User: The target is the protease stability complex PrcB-like protein from Orenia: MKSKITLMLLLFLLLTGCNQNLLQEGELLYKNTEDLKGEWQESNYPEDSRFVLIDDKNLDQFQEELRGVKGLRLDDQLAIYITLGERPSGGYGIQIKQVRKKDNKLLVVVKAVGPEPTDVVTQIITYPYDIVKLPLEELGKIKKVIFISEKGNKLREKNL

The starting antibody Fv, numbered sequentially along each chain: VH: EVQLLESGPGLVKPSQTLSLTCTVSGGSIDSSPYSISWIRQHPGKGLEWIGYIDKDGDTGYNPSLKSRVAMSVDTSKNQFSLTLSSVTAADTAVYYCAREDDDYDKFDIWGQGTLVTVSS VL: DIQMTQSPSSLSASVGDRVTIACRASQSVLDSVNWYQQKPGKAPKLLIYAASNLQSGVPSRFSGSGSGTDFTLTISSVRPEDFATYFCQQSLLSPSTFGQGTKVDIK

Predicted starting complex, target first:
Amino acid sequence: MKSKITLMLLLFLLLTGCNQNLLQEGELLYKNTEDLKGEWQESNYPEDSRFVLIDDKNLDQFQEELRGVKGLRLDDQLAIYITLGERPSGGYGIQIKQVRKKDNKLLVVVKAVGPEPTDVVTQIITYPYDIVKLPLEELGKIKKVIFISEKGNKLREKNL
Amino acid sequence: EVQLLESGPGLVKPSQTLSLTCTVSGGSIDSSPYSISWIRQHPGKGLEWIGYIDKDGDTGYNPSLKSRVAMSVDTSKNQFSLTLSSVTAADTAVYYCAREDDDYDKFDIWGQGTLVTVSS
Amino acid sequence: DIQMTQSPSSLSASVGDRVTIACRASQSVLDSVNWYQQKPGKAPKLLIYAASNLQSGVPSRFSGSGSGTDFTLTISSVRPEDFATYFCQQSLLSPSTFGQGTKVDIK
């Protein structure tokens, strides 16, 4: 019994160590210095969650969704937009933690949080989101953007 | 159907420059995202990625070879080129060019390969 | 560089056997692993991409699985034309790297 538990713990540690190496690959282009407090309680991201790249060519498609960000201008920038979509209460959040560039790929680390079952939260509909803009000059040619959880799991992949 | 064919000298002397060409047929380099990797296979051994080049001439090289490798593209001739300078016997290998599918980073079309022997 | 380690290095199988080849990455490569078949004197041929997707024109007896660091290629019922060397490849990070190969011989 004890030896099986010890073996399982050792195997778990080895797997988590491999994921940490990936999160440190590439040149750091953005890091959020504020930490979103809480834990992600859902087994998966909601169906209406979105992970989107916005440039001058497709900005018009997001005018309604982003109307709260009046006069959104990219000025030779790429915007990374993430949202959990419509949530039934407070206590939800989503944040871009860091963006790294390796070769022709962007690796975007995302953190989400949600209320625990015992939390007292506001009973209003919310729309948690985050946006980060990166100068195109610093990006060079990017062919793929990969969104990764803080645990190192792939969330979404977008080809350019 | 798109096809790739490697060409170049089969024998190169030590310290010289190895030069190879990958000719694309059955399609144009200019159409849609298109890139080529060079990959070599030493006798009886595994595969080593050398680098890539795309239709715009952007490159990325294996750090182990970066100081000796150069790639170029000529879209008017549907050709990609590889040079490897200061060769030694360790550079003896079968050299392949392969098309990279941008969506999945896979090599879906390979040339037949060409053997390059580096020998005095 | 990400090392890709295949096991076994070689195996013998009879026609109709189930064949399983393992590939382990030295760090997570998500699902960015491709599998290739190579016969003597020929270029590699793509079988599986993104860990589990069957390339067009490849028989359905080939399948792939895995994510992170541990990947498997399976041939459900090996046929005479499947005796070859098989390579895995990680395509997430440069330089792209290949496993050392697994030779599948007839028993």

Advisor: All structures and effects on binding here are computed, not measured.

User: The first mutant has VH Asp102→Phe, Asp103→Phe and Tyr104→Asp in CDR-H3. Asp102 forms a salt bridge with target Lys143, Asp103 hydrogen-bonds to target Lys144 and Asn159, and Tyr104 grazes Lys144. What happens?

Advisor: Computed binding goes down sharply, with no reliable pose. Two neighbouring aromatics may crowd this polar patch.

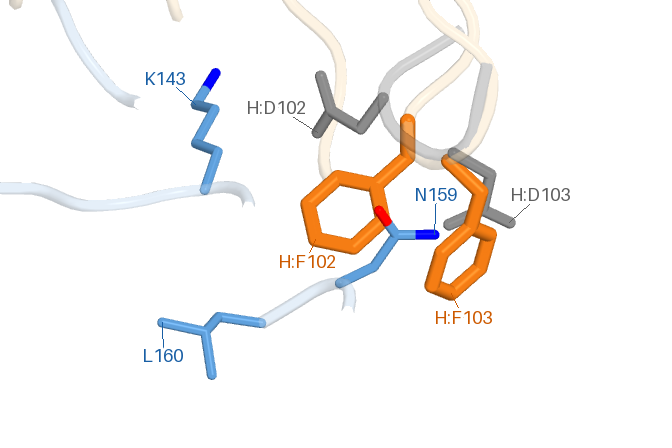
VH Asp102→Phe and Asp103→Phe overlaid on the earlier pose near target Lys143 and Asn159, with old side chains gray, new ones orange and target residues blue. The close-ups each come from a single predicted structure, whose polar contacts are dashed; some don't hold up in repeat predictions, and the text doesn't count them.

User: What about VH Ser35→Asp and Asp58→Glu with VL Leu30→Ile? Ser35 brushes target Lys143, Asp58 pairs with target Lys141, and Leu30, in CDR-L1, rests against target Leu22 and Lys154.

Advisor: Computed binding drops steeply, and the placement is uncertain. Two substitutions are conservative, so exact shape may matter, but the cause is unresolved.

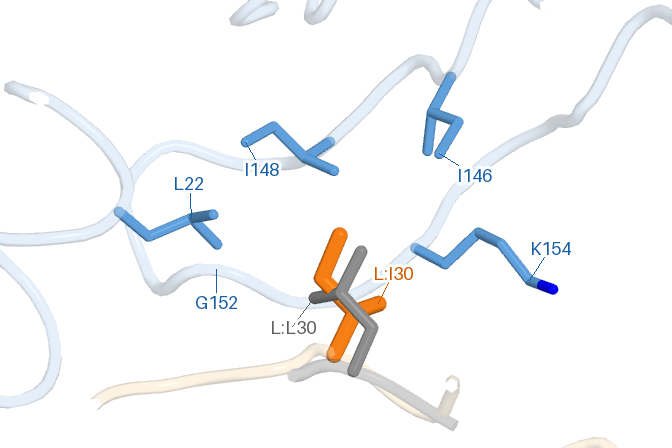
VL Leu30→Ile near target Leu22, Ile146 and Lys154.

User: And VH Asp103→Val and Asp105→Glu with VL Ser28→Ile and Asp31→Ala? Asp103 bonds to target Lys144 and Asn159, Asp105 bridges target Lys105 and Lys144, Ser28 skims target Asn19 and Leu22, and Asp31 pairs with target Lys154, near the like-charged Glu157.

Advisor: Computed binding goes far down, without a dependable pose. Removing one salt bridge and disturbing others may be responsible.

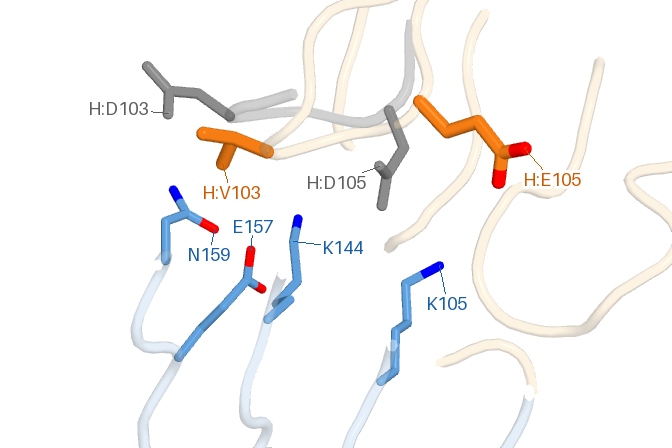
VH Asp103→Val and Asp105→Glu on the earlier pose, near target Lys105, Lys144 and Asn159.

User: Take VH Asp56→Glu with VL Ser28→Trp, Leu30→Asp and Leu93→Arg. Asp56 pairs with target Lys141, Ser28 and Leu30 meet target Leu22, and Leu93 lies against target Glu25 and Lys102.

Advisor: No convincing complex forms, and computed binding falls heavily. Charging both leucines plausibly spoils their packing.

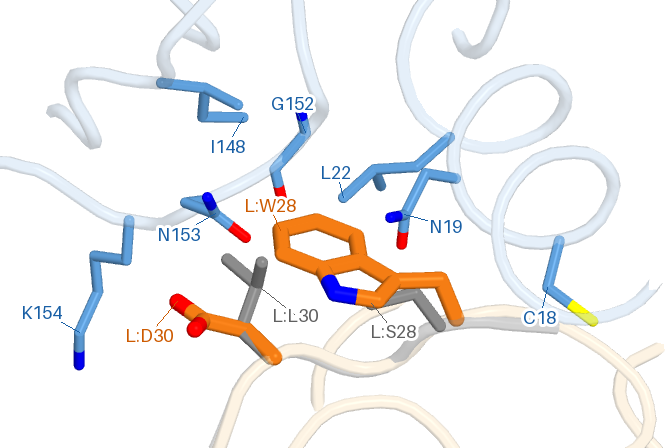
VL Ser28→Trp and Leu30→Asp on the earlier pose, near target Asn19, Leu22 and Lys154.

User: How about just VH Asp103→Asn, at the contact with target Lys144 and Asn159?

Advisor: Computed binding holds steady, so the starting Fv remains the working design. The backbone hydrogen bonds persist while the side-chain bond to Asn159 goes, suggesting the charge is dispensable.

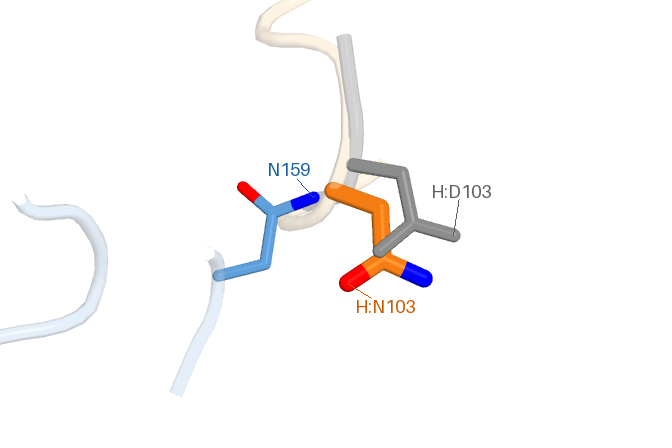
VH Asp103→Asn beside target Asn159.

User: In CDR-L3, VL Ser94 makes a backbone hydrogen bond to target Asp103. What does Ser94→Phe do?

Advisor: Computed binding goes up, making this the working design. Phe94 keeps the bond and covers target Asp103 and Asn104, probably burying loop surface that serine leaves open. VH Glu100 and Asp105 also gain salt bridges to target Lys143.

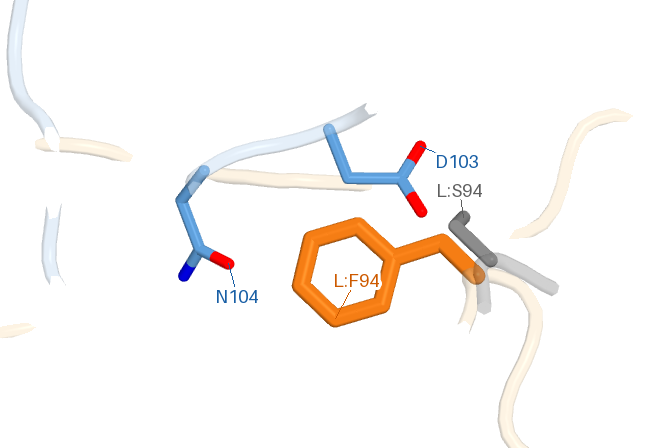
VL Ser94→Phe beside target Asp103 and Asn104.

User: Consider VH Tyr52→Ser with VL Leu92→Asp and Phe94→Trp. Tyr52 grazes target Asn104, Phe94 covers that loop, and Leu92 contacts target Leu22 and bonds through backbone to target Lys105.

Advisor: Computed binding plunges, leaving no trustworthy pose. A carboxylate may suit Leu22 poorly, or tryptophan may be too large.

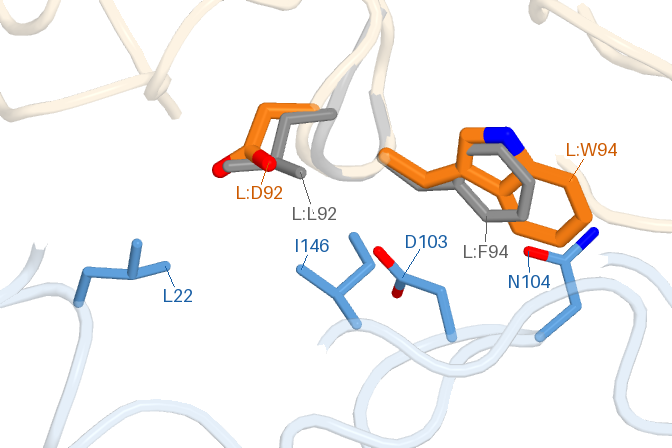
VL Leu92→Asp and Phe94→Trp on the earlier pose, near target Leu22, Asp103 and Asn104.

User: VH Asp54, in CDR-H2, pairs with target Lys141. What about Asp54→Tyr?

Advisor: Computed binding goes down. Tyrosine only brushes target Asn104 and Lys143, apparently a poor exchange for a salt bridge.

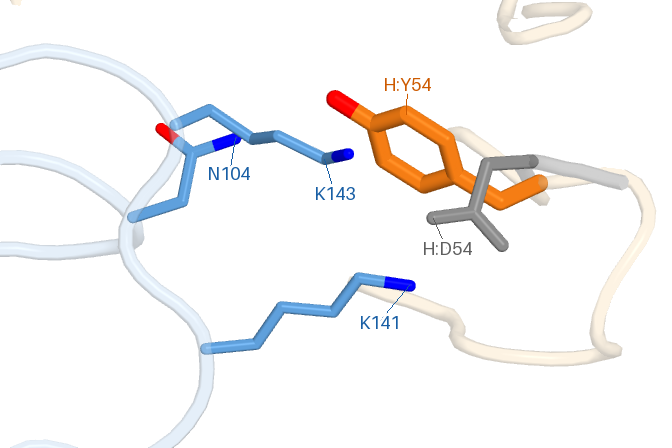
VH Asp54→Tyr near target Asn104, Lys141 and Lys143.

User: And VH Asp103→Tyr with VL Ser91→Ala and Phe94→Ser? VH Asp103 bonds to target Lys144 and Asn159, Ser91 lightly touches target Lys105, and Phe94 covers target Asp103 and Asn104.

Advisor: Here computed binding declines. Tyr103 leans on Asn159 instead of bonding to it, and Ser94 gives up the ring's packing, which likely contributes given the earlier single substitution.

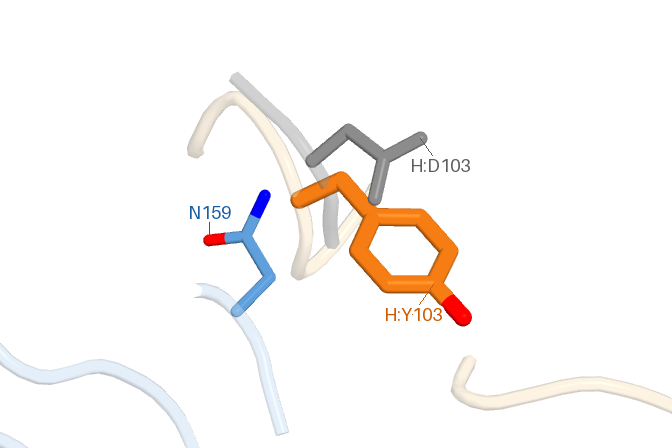
VH Asp103→Tyr beside target Asn159.

User: Suppose VH Asp102→Asn, Asp103→Gln and Asp105→Gly join VL Leu92→Ile. The aspartates engage target Lys105, Lys143, Lys144 and Asn159, while Leu92 meets target Leu22 and Lys105.

Advisor: Computed binding goes down sharply. The Fv relocates, putting CDR-H3 by target Arg73 and Ile92 against target Leu59 and Leu72. Losing three acids probably removes the attraction to the lysine cluster.

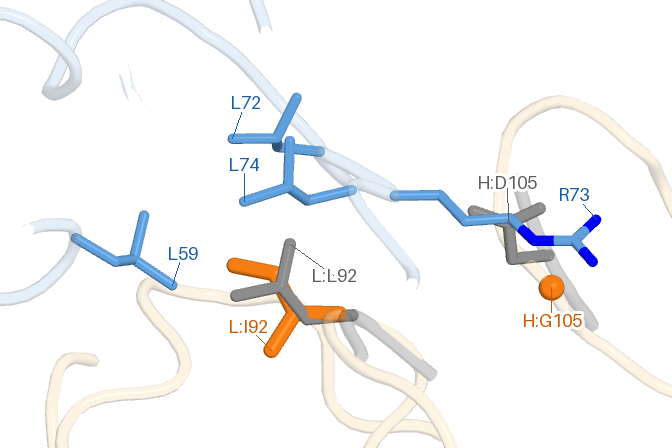
VL Leu92→Ile and VH Asp105→Gly near target Leu59, Leu72 and Arg73, with the old binder overlaid on the new pose.

User: What of VH Asp54→Glu and Asp102→Phe with VL Leu93→Trp? Asp54 pairs with target Lys141, Asp102 with target Lys143, and Leu93 contacts target Glu25 and Lys102.

Advisor: Computed binding goes up greatly, and this becomes the working design. Glu54 switches to Lys143, while Phe102 lies against that lysine and makes a backbone hydrogen bond to target Lys144. Trp93 spreads across target Lys102, Asp103, Lys105 and Leu107. VH Glu100 and Asp105 lose their Lys143 bridges. Rings can pack well on lysine's hydrocarbon stem, though the credit can't be divided.

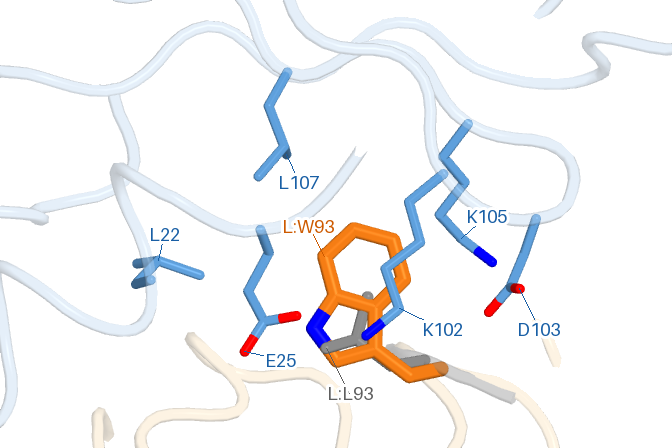
VL Leu93→Trp among target Lys102, Asp103, Lys105 and Leu107.

User: Now VH Gly60→Lys, Glu100→Leu, Asp103→Asn and Tyr104→Asp. Gly60, in CDR-H2, and Glu100, in CDR-H3, have no stable target contact. Asp103 bonds to target Lys144 and Asn159, and Tyr104 skims Lys144.

Advisor: Computed binding rises, giving a new working design. Lys60 forms a salt bridge with target Asp103, Asn103 keeps both bonds and packs against Asn159, and VH Ser31 gains a backbone hydrogen bond to target Lys143. Leu100 and Asp104 add little contact. The new charge pair is a plausible but untested explanation.

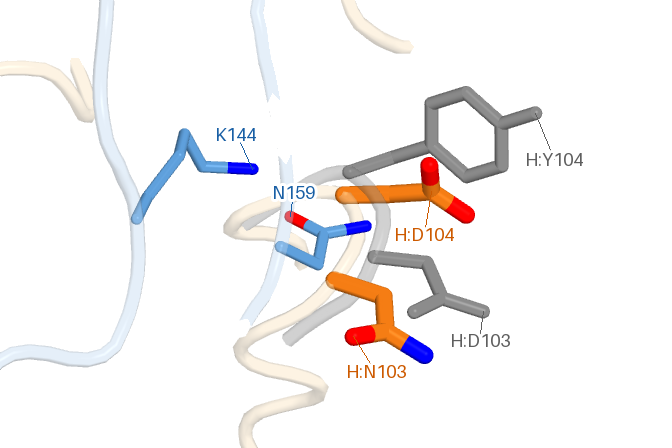
VH Asp103→Asn and Tyr104→Asp near target Lys144 and Asn159.

User: How does VH Asp105→Asn fare with VL Ser28→Val and Asp31→Leu? Asp105 bridges target Lys105 and Lys144, Ser28 grazes target Cys18 and Leu22, and Asp31 pairs with target Lys154.

Advisor: Computed binding falls steeply, and no pose is credible. Neutralizing both acids likely leaves those lysines without partners.

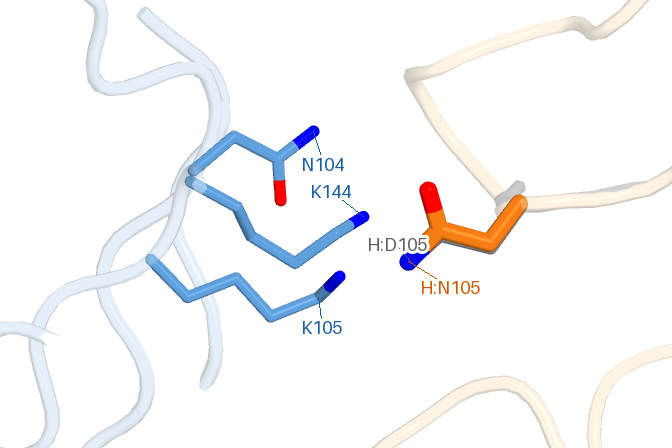
VH Asp105→Asn on the earlier pose, near target Lys105 and Lys144.

User: And VH Ser31→Tyr and Phe102→Tyr with VL Ser28→Thr and Leu30→Gln? Ser31, in CDR-H1, and Phe102 meet target Lys143, Ser28 brushes target Cys18 and Leu22, and Leu30 nestles against target Leu22, Ile146 and Ile148.

Advisor: Computed binding goes far down, with the docking unresolved. Polar glutamine may fit that hydrophobic patch badly, or the tyrosines may crowd Lys143.

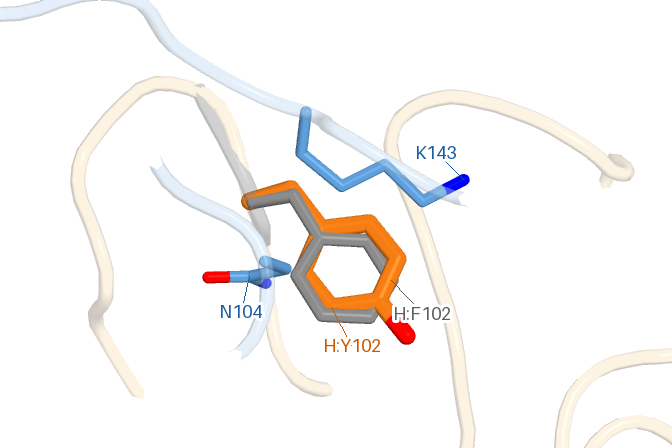
VH Phe102→Tyr on the earlier pose, near target Asn104 and Lys143.

User: Try VH Ser31→Asp, Asp58→Thr and Phe102→Leu. Ser31 bonds to target Lys143, Asp58 pairs with target Lys141, and Phe102 engages target Lys143 and Lys144.

Advisor: Computed binding goes down. VH Asp31 loses contact, Thr58 offers only a hydrogen bond, and Leu102 still touches Lys143 but loses the Lys144 bond. These losses probably add up.

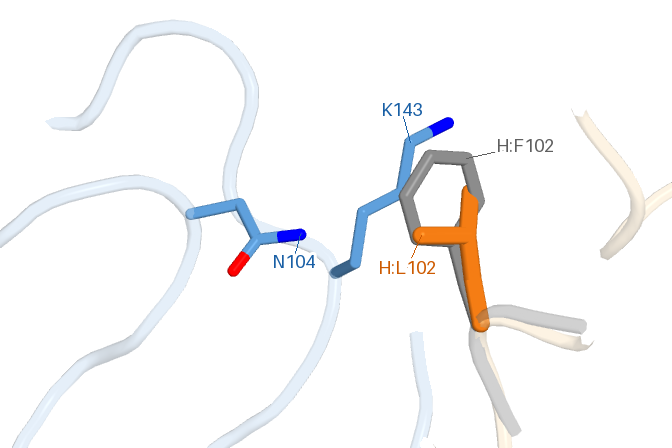
VH Phe102→Leu near target Asn104 and Lys143.

User: What about VH Asn103→Asp with VL Trp93→Leu and Phe94→Tyr? Asn103 bonds to target Lys144 and Asn159, while the two rings span target Lys102 through Lys105, plus Leu107.

Advisor: Computed binding is essentially unchanged, so the working design stays. Leu93 contacts only target Glu25, and Tyr94 only target Asp103. VH Glu54 gains a bridge to target Lys141, and VL Leu30 and Leu92 add packing, perhaps compensating.

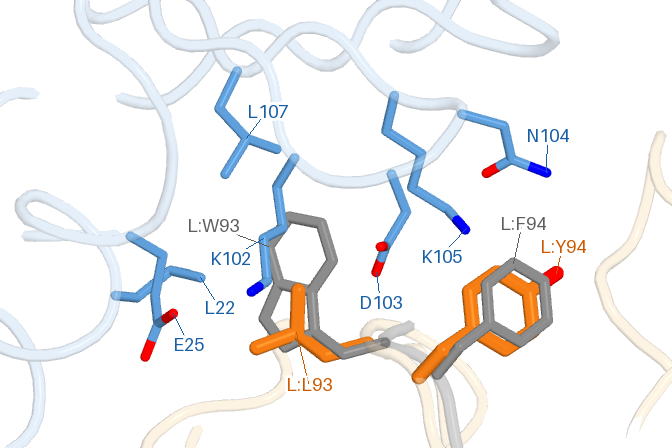
VL Trp93→Leu and Phe94→Tyr near target Glu25, Lys102 and Asp103.

User: And VH Phe102→Leu, Asp104→Ile and Asp105→Asn? Phe102 lies on target Lys143, Asp104 skims target Lys144, and Asp105 bridges target Lys105 and Lys144.

Advisor: Computed binding drops sharply, without a reliable pose. Leu102 permits docking in an earlier mutant, so the lost acids are likelier causes.

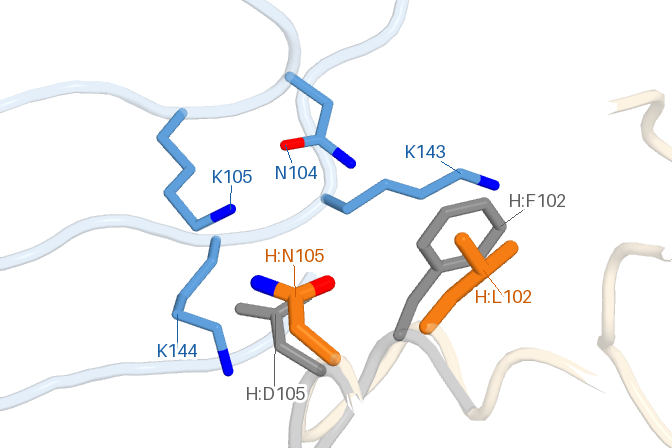
VH Phe102→Leu and Asp105→Asn on the earlier pose, near target Lys105, Lys143 and Lys144.

User: Which design is best overall?

Advisor: The working design, carrying VH Asp54→Glu, Gly60→Lys, Glu100→Leu, Asp102→Phe, Asp103→Asn and Tyr104→Asp with VL Leu93→Trp and Ser94→Phe. Its computed binding is far above the start's, with a confidently predicted interface.

Its sequence: VH: EVQLLESGPGLVKPSQTLSLTCTVSGGSIDSSPYSISWIRQHPGKGLEWIGYIEKDGDTKYNPSLKSRVAMSVDTSKNQFSLTLSSVTAADTAVYYCARLDFNDDKFDIWGQGTLVTVSS VL: DIQMTQSPSSLSASVGDRVTIACRASQSVLDSVNWYQQKPGKAPKLLIYAASNLQSGVPSRFSGSGSGTDFTLTISSVRPEDFATYFCQQSLWFPSTFGQGTKVDIK

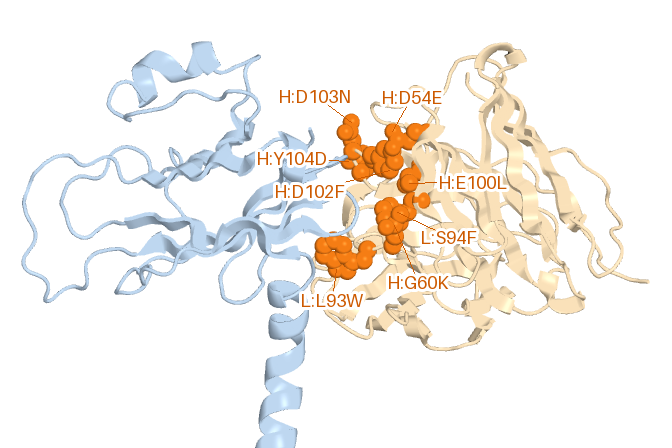
The final complex, with the target pale blue, the binder pale orange and changed side chains as orange spheres.

User: What does this target want from a binder?

Advisor: The predictions favor acids facing its lysines: VH Asp105 for Lys105 and Lys144, VH Glu54 for Lys143, VH Asp58 for Lys141 and VL Asp31 for Lys154. Target Asp103 offers an opposite pairing with VH Lys60, and VH 103 accepts Asp or Asn.

They also favor packing from VL Leu30 on the target's hydrophobic patch and VL Phe94 on its Asp103–Asn104 loop, the only gain traced to one substitution. VH Phe102 and VL Trp93 belong to the largest gain, though leucine can serve at 93 in one combination.

Avoid tyrosine at VH 54 and stripping several acids from CDR-H3. Be wary of replacing VH Asp105 or VL Ser28, Leu30, Asp31 or Leu92: computed binding falls sharply each time, although always alongside other substitutions.